# Editing a minibinder against a Bacillota polyvalent protein-associated domain

A tryptophan sits in a loop of the target, followed directly by an aspartate and an arginine, so that a broad aromatic ring lies next to charges of both signs. The target is a large polyvalent protein-associated domain-containing protein from Bacillota, and the sequence here may be just one domain of it. The binder is a 71-residue minibinder that faces it with helices 1 and 3.

Target sequence: MNSQKKKDKTLVLEPIGIDYWDRPVYKDQFGHLWKDVTLGSPHPQLCSALDDAFDGEPDMPIRKDFVIKPSQEKQIDKEKKFQYQMLDRLRNDCDYYLGYGDRNPGVLPSSDERKHIETMKDIWKSFSDTEKPEWLTWEQILDYEKAMCQKD

Starting binder: SPNPTPEEDEESVEAMKAELRRLVRLAEAGVSAEEVRARFDRALAALPLTDENRARFQRMFAEIMYVKYLQ

Structure prediction before any mutation:
Amino acid sequence: MNSQKKKDKTLVLEPIGIDYWDRPVYKDQFGHLWKDVTLGSPHPQLCSALDDAFDGEPDMPIRKDFVIKPSQEKQIDKEKKFQYQMLDRLRNDCDYYLGYGDRNPGVLPSSDERKHIETMKDIWKSFSDTEKPEWLTWEQILDYEKAMCQKD
Amino acid sequence: SPNPTPEEDEESVEAMKAELRRLVRLAEAGVSAEEVRARFDRALAALPLTDENRARFQRMFAEIMYVKYLQ
Repeated sequence: MNSQKKKDKTLVLEPIGIDYWDRPVYKDQFGHLWKDVTLGSPHPQLCSALDDAFDGEPDMPIRKDFVIKPSQEKQIDKEKKFQYQMLDRLRNDCDYYLGYGDRNPGVLPSSDERKHIETMKDIWKSFSDTEKPEWLTWEQILDYEKAMCQKD
Repeated sequence: SPNPTPEEDEESVEAMKAELRRLVRLAEAGVSAEEVRARFDRALAALPLTDENRARFQRMFAEIMYVKYLQ
């Protein structure tokens, strides 16, 4: 049990990423990791990360006072995180459409293959060259376009 | 569906993540724990997931319920 008293230093938490289960991950000034089990709610509810591992499961609720400092990465990181998440979801939609979704347009958010692909292109182009996601290339988007929007 | 393909399971994982976020917002808006649980149960039952991932979402949901309703 954490018996920490108010005499302990307030934790200063830096956001360092989001784990596979969409839990925002924070690092304190002592190098320990904390996870928001509410998956990014405006009022994060933090638990320690088992073994201080980025992919560690939430363990004990935080009992110390803390402050979350703004991201120190490039420019407006919150907006870019949403854009990466949107792009990843659109990519997963393509994979589902081409696989288990059996090419049913209704599995796409807009129910429109062309609109889906053009949205992916627009988001992808909005990133500068250094900010393009490593997990999705332009060529892959063109492959999706060919598979989804052309006469088969 | 008790035996999803890996691709089907992954899509269900993403859908459940989105549902958990919605349930957190409902809890923050004052929706009762009973209604939030009922919504979770229906969403989880509706999606093809492996047994492992079902158990994981049960754990994640329990954590949410604790921090939103019992803390």

All structures and effects on binding here are computed, not measured, and reflect how a structure prediction model judges the interface. Each variant is built on the incumbent, the best design so far, and compared with it.

## E28Q

Binder Glu28, on helix 1, hydrogen-bonds to target Ser41. With glutamine there, predicted engagement with the target likely remains steady. The binder settles a little differently, and Gln28 keeps the Ser41 bond while touching target His43 and bonding to its backbone. The charge appears dispensable, but the added contacts bring no clear gain, so the starting design stays the incumbent.

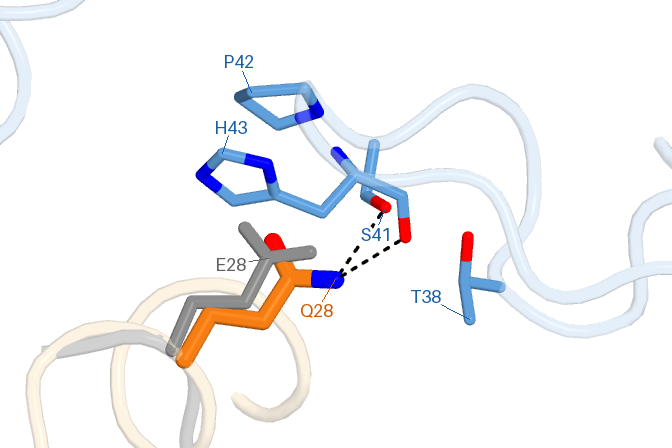
E28Q near target Ser41 and His43, with the old binder laid onto the new pose, the old side chain gray, the new one orange and target residues blue. These views use one predicted model apiece and draw its polar contacts as dashes; the text goes by what most predictions agree on, which may be fewer bonds.

## E7D

Binder Glu7, early in helix 1, has no lasting contact with the target. Shortening it to aspartate leaves predicted affinity essentially unchanged. Asp7 makes no steady contact either, which probably explains the result. Glu7 stays.

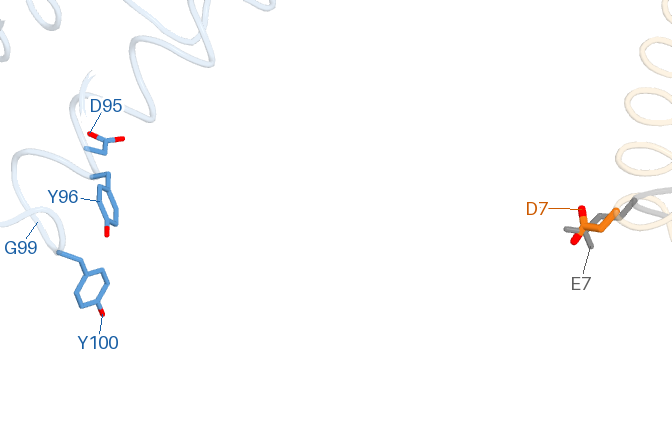
E7D, with target Asp95, Tyr96 and Tyr100.

## E7R

The same binder glutamate, clear of the interface, now becomes arginine. Variant and incumbent are predicted to bind about equally. Even this longer, positive side chain finds no stable partner, suggesting that neither length nor charge matters much here. The edit is dropped.

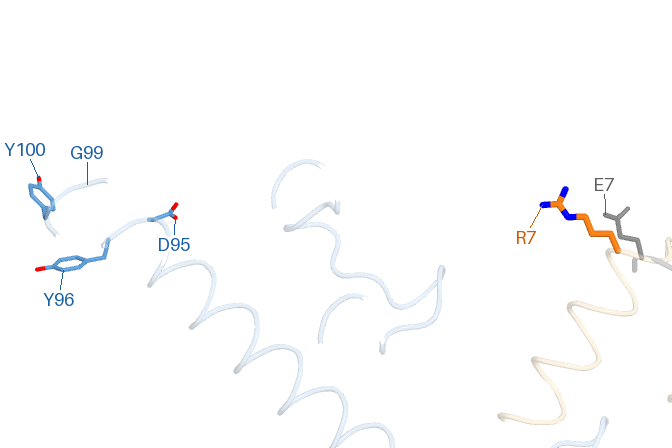
E7R, with target Asp95, Tyr96 and Tyr100.

## E63Q

Binder Glu63, on helix 3, rests against target Pro58. With glutamine in its place, the modelled interaction gains strength over the incumbent. Gln63 keeps Pro58 and also touches target Val37. These are nonpolar neighbours, and the proline is flanked by the target's acidic Glu57 and Asp59, so a neutral side chain plausibly fits better than a negative one. E63Q is carried forward.

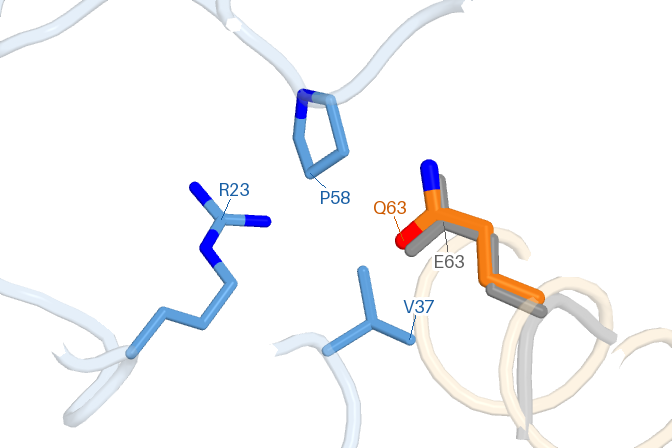
E63Q, with target Arg23, Val37 and Pro58.

## R56L

Binder Arg56, on helix 3, lies against target Trp21 and forms a salt bridge with target Glu57, while sitting near the like charge of target Arg23. When leucine goes in, predicted affinity falls. Leu56 keeps the tryptophan contact and removes the charge conflict, but offers Glu57 nothing. Leaving that carboxylate without a polar partner is the likely cost. Arg56 stays.

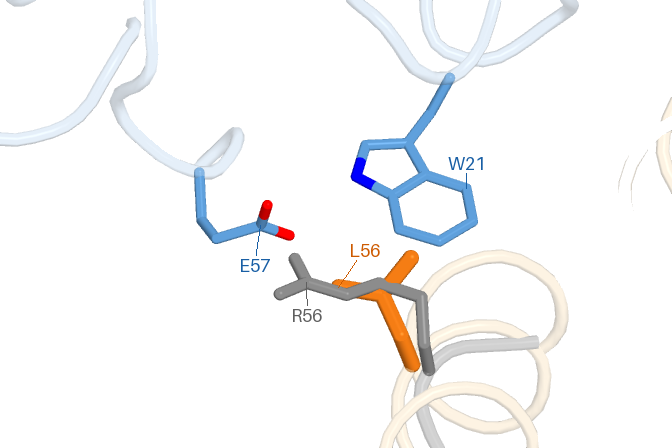
R56L, with target Trp21 and Glu57.

## Q63L

Binder Gln63 touches target Val37 and Pro58. The leucine variant's engagement with the target is expected to stay about level. Leu63 retains both neighbours and reaches target Cys47 as well. Since an amide and a hydrocarbon do equally well, the earlier gain probably comes from shedding the negative charge. The incumbent keeps Gln63.

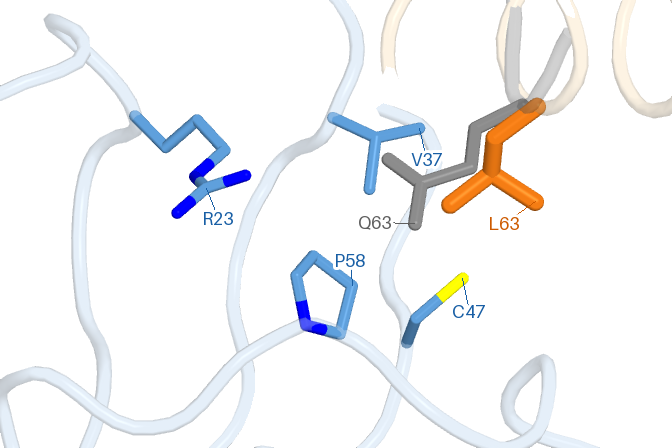
Q63L, with target Val37, Cys47 and Pro58.

## K68L

Binder Lys68, near the end of helix 3, only grazes target Thr38, His43 and Gln45. Introducing leucine increases predicted affinity. Leu68 settles against Gln45. Lysine is flexible and costly to shield from water, and it has no acidic partner here, so its removal may matter as much as the new contact. K68L joins E63Q in the incumbent.

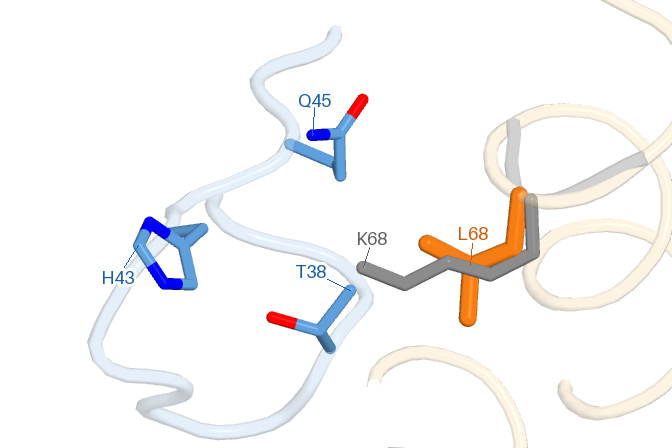
K68L, with target Thr38, His43 and Gln45.

## E28L

Binder Glu28, with its hydrogen bond to target Ser41, is now replaced by leucine. The variant is predicted to bind about as well as the incumbent. Leu28 cannot make that bond and leans on target His43 instead. With acid, amide and hydrocarbon all tolerated, the Ser41 bond looks replaceable. Glu28 stays.

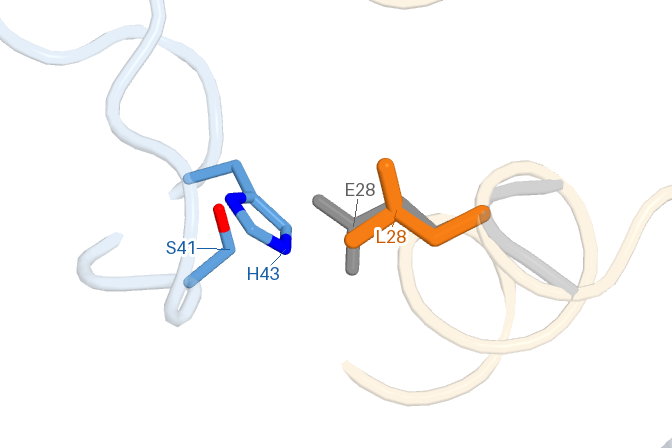
E28L near target Ser41 and His43, with the old binder laid onto the new pose.

## V67F

Binder Val67, on helix 3, nestles against target Val37 and Gln45. With phenylalanine, the modelled interaction loses a great deal of strength. The ring keeps those partners and adds target Cys47 and Pro61, while binder Val13 gains contact with target Tyr20.

Nearby, however, helix 3 gives up its hold: binder Gln63 loses a hydrogen bond that it makes in the incumbent to the backbone of target Pro58, binder Tyr66 leaves Pro61, and binder Leu68 leaves Gln45. The ring is probably too bulky and pushes its neighbours off the surface. Val67 stays.

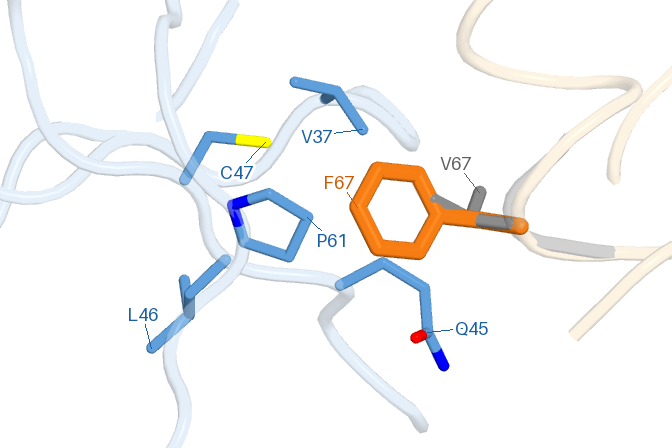
V67F among target Val37, Gln45, Cys47 and Pro61, with the old binder laid onto the new pose.

## R21N

Binder Arg21, on helix 1, lies along target Asp22, forms a salt bridge with it and hydrogen-bonds to the backbone of target Leu39. With asparagine here, predicted affinity drops sharply. Asn21 only brushes Leu39, and binder Leu68 loses its contact with target Gln45. The short side chain apparently cannot span the gap, and nothing replaces what arginine supplies. The edit is discarded.

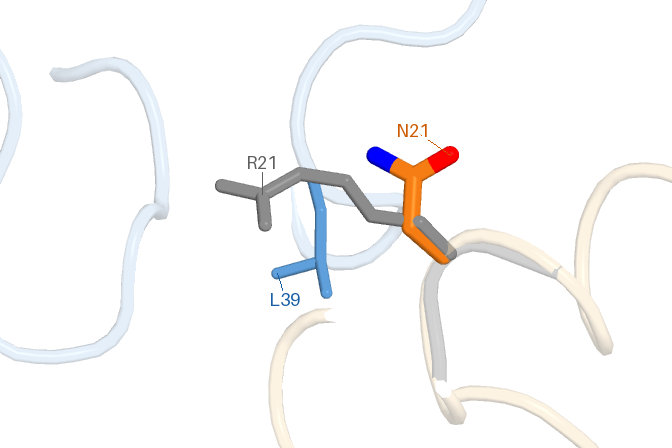
R21N near target Leu39, with the old binder laid onto the new pose.

## R21Y

Binder Arg21, linking target Asp22 and the Leu39 backbone, now becomes tyrosine. Predicted engagement likely holds near the incumbent's level. The ring lies along target Leu39, Gly40 and Ser41, and the binder repositions. Binder Val13 meets target Tyr20 and binder Arg25 meets target Pro42 and Phe82, while binder Tyr66 and Leu68 lose target Pro61 and Gln45, respectively.

The salt bridge can thus be traded away, apparently if the replacement is large enough to reach the Leu39 loop and make contacts of its own. The incumbent keeps Arg21.

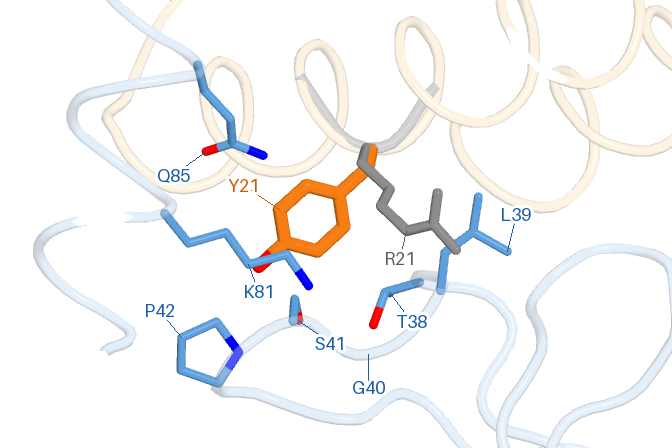
R21Y near target Leu39, Gly40 and Ser41, with the old binder laid onto the new pose.

## K17R

Binder Lys17, on helix 1, hydrogen-bonds to the backbone of target Tyr20, lies against target Trp21 and Asp22, and forms a salt bridge with Asp22. Introducing arginine greatly decreases predicted affinity. Arg17 makes all the same interactions, so the local contacts do not explain the loss.

Elsewhere, binder Tyr66 leaves target Pro61, binder Leu68 moves from target Gln45 to Thr38, binder Val13 meets Tyr20, and binder Glu14 no longer sits near the like charge of Asp22. The larger charged head may alter how the whole binder sits, though that is uncertain. Lys17 stays.

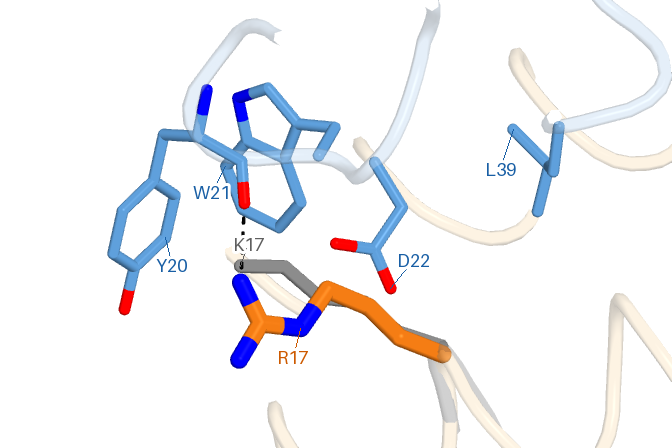
K17R, with target Tyr20, Trp21, Asp22 and Leu39.

## R56Q

Binder Arg56, which touches target Trp21 and pairs with target Glu57 close to target Arg23, becomes glutamine. The variant is predicted to bind tighter than the incumbent. Gln56 keeps the tryptophan contact and hydrogen-bonds to Glu57, without placing a positive charge beside Arg23. Leucine also removes the charge yet fares worse, so the benefit likely needs both neutrality and a polar partner for Glu57. R56Q is carried forward with E63Q and K68L.

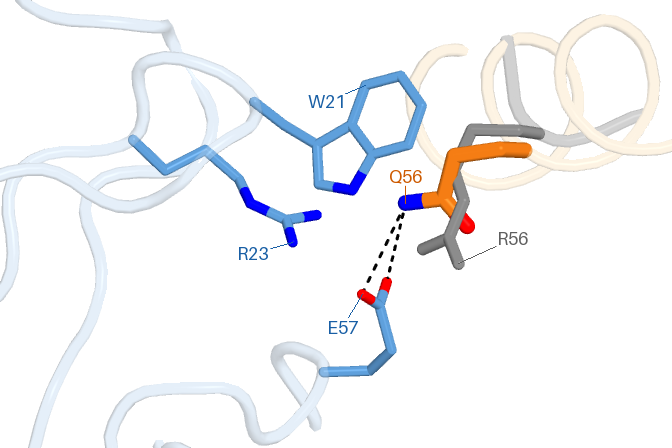
R56Q, with target Trp21, Arg23 and Glu57.

## M60L

Binder Met60, on helix 3, touches both target Trp21 and target Leu39. With leucine, the modelled interaction weakens against the incumbent. Leu60 keeps Trp21 but no longer reaches Leu39. Methionine's longer, unbranched chain seems better able to bridge these hydrophobic residues, which lie on separate loops. Met60 stays.

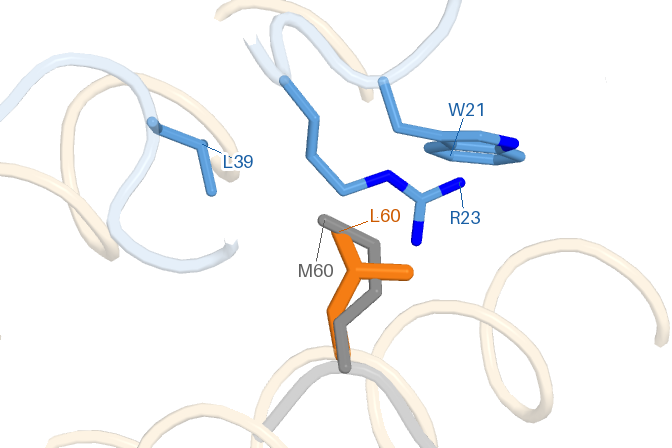
M60L, with target Trp21, Arg23 and Leu39.

## Y66L

Binder Tyr66, on helix 3, rests on target Pro61. When leucine takes its place, predicted affinity roughly holds. Leu66 covers the same proline, suggesting that nonpolar surface is enough and that neither the ring nor its hydroxyl is required. The incumbent keeps Tyr66.

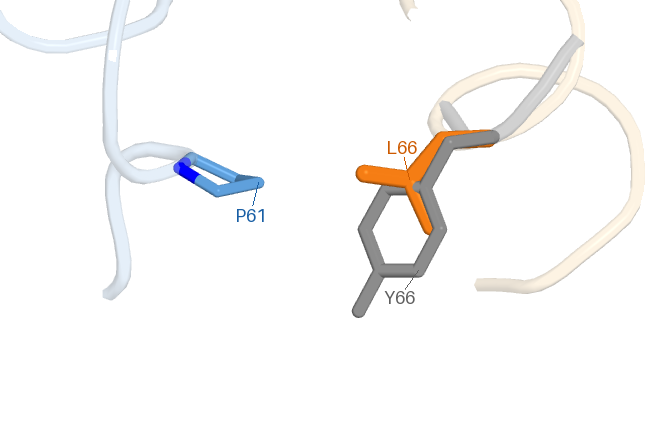
Y66L, with target Pro61.

## L20F

Binder Leu20, on helix 1, contacts target Leu39. The phenylalanine variant's predicted engagement likely stays much the same. Phe20 also meets Leu39, while on helix 3 binder Ile64 gains target Val37 and Thr38, and binder Val67 loses Val37. The extra bulk appears to redistribute the packing without improving it. Leu20 stays.

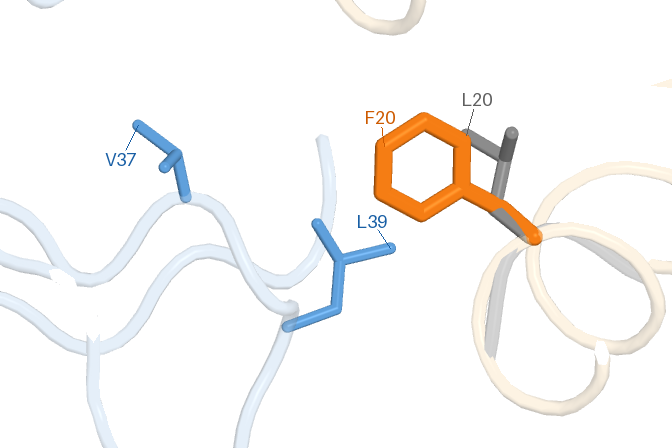
L20F, with target Val37 and Leu39.

## L68V

Binder Leu68 sits against target Gln45. Introducing the smaller valine leaves predicted affinity about where it is. Val68 has no consistent target contact, so touching Gln45 from this position seems to contribute little. That points to the removal of lysine as the likelier source of the K68L gain. The incumbent keeps Leu68.

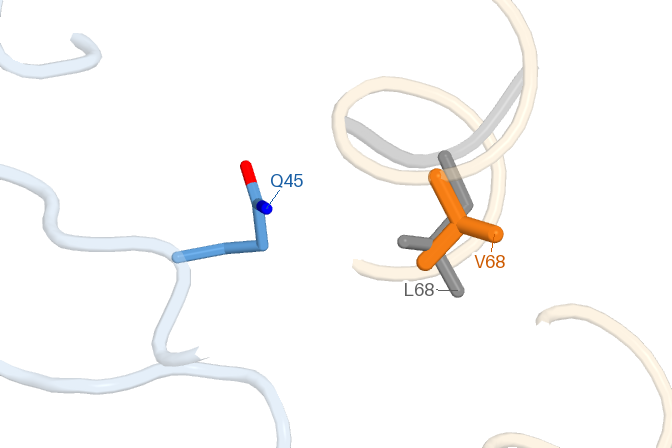
L68V, with target Gln45.

## E10W

Binder Glu10, on helix 1, makes no persistent contact with the target. With tryptophan there, variant and incumbent are predicted to bind about equally. Trp10 reaches target Phe82 and Gln85 and hydrogen-bonds to Gln85. These contacts lie outside the main site, and they do not explain why there is no gain. The edit is not kept.

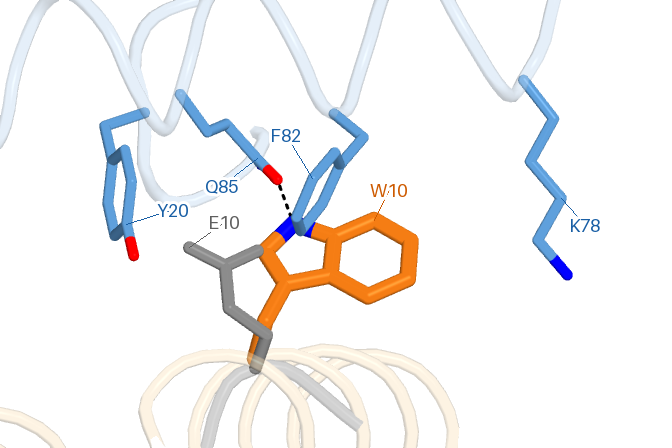
E10W near target Phe82 and Gln85, with the old binder laid onto the new pose.

## The final design

The best design carries R56Q, E63Q and K68L, each of which replaces a charged side chain on helix 3 with a neutral one. It is predicted to bind far better than the starting design, and its interface is modelled with confidence.

Final binder: SPNPTPEEDEESVEAMKAELRRLVRLAEAGVSAEEVRARFDRALAALPLTDENRAQFQRMFAQIMYVLYLQ

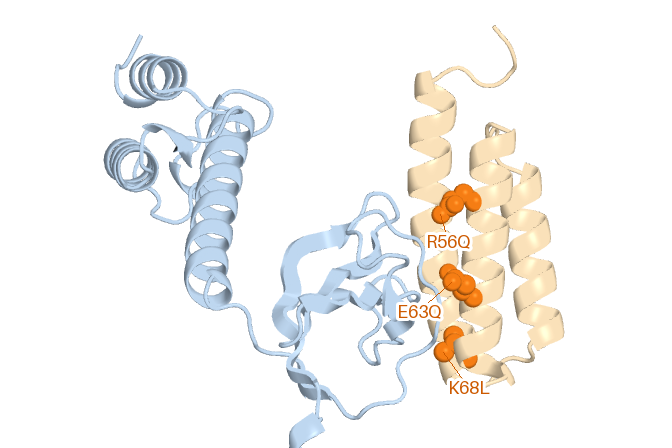
The final complex, with the target pale blue, the binder pale orange and the side chains that differ from the start as orange spheres.

## What this target wants from a binder

The predictions favor a binder that surrounds target Trp21 and Leu39. Binder Val13, Lys17, Gln56, Phe57 and Met60 contact the tryptophan, while Lys17, Leu20 and Met60 contact the leucine. Position 60 does better with methionine's reach than with leucine, and position 20 accepts leucine or phenylalanine.

On helix 1, they favor lysine specifically at position 17, paired with target Asp22. Position 21 needs a long or large side chain that reaches the Leu39 loop, either arginine, which also pairs with Asp22, or tyrosine.

On helix 3, they favor neutral side chains: glutamine at 56 to bond with target Glu57, glutamine or leucine at 63 beside target Pro58, tyrosine or leucine at 66 over target Pro61, and leucine or valine at 68. The compact valine suits position 67, against target Val37 and Gln45.

The largest predicted losses come from a bulky ring at binder position 67, a short side chain at 21 and arginine at 17. Leucine at 56 or 60 and the original charges at 56, 63 and 68 are also best avoided. The edits tried at 7, 10 and 28 make little predicted difference, even when they add contacts.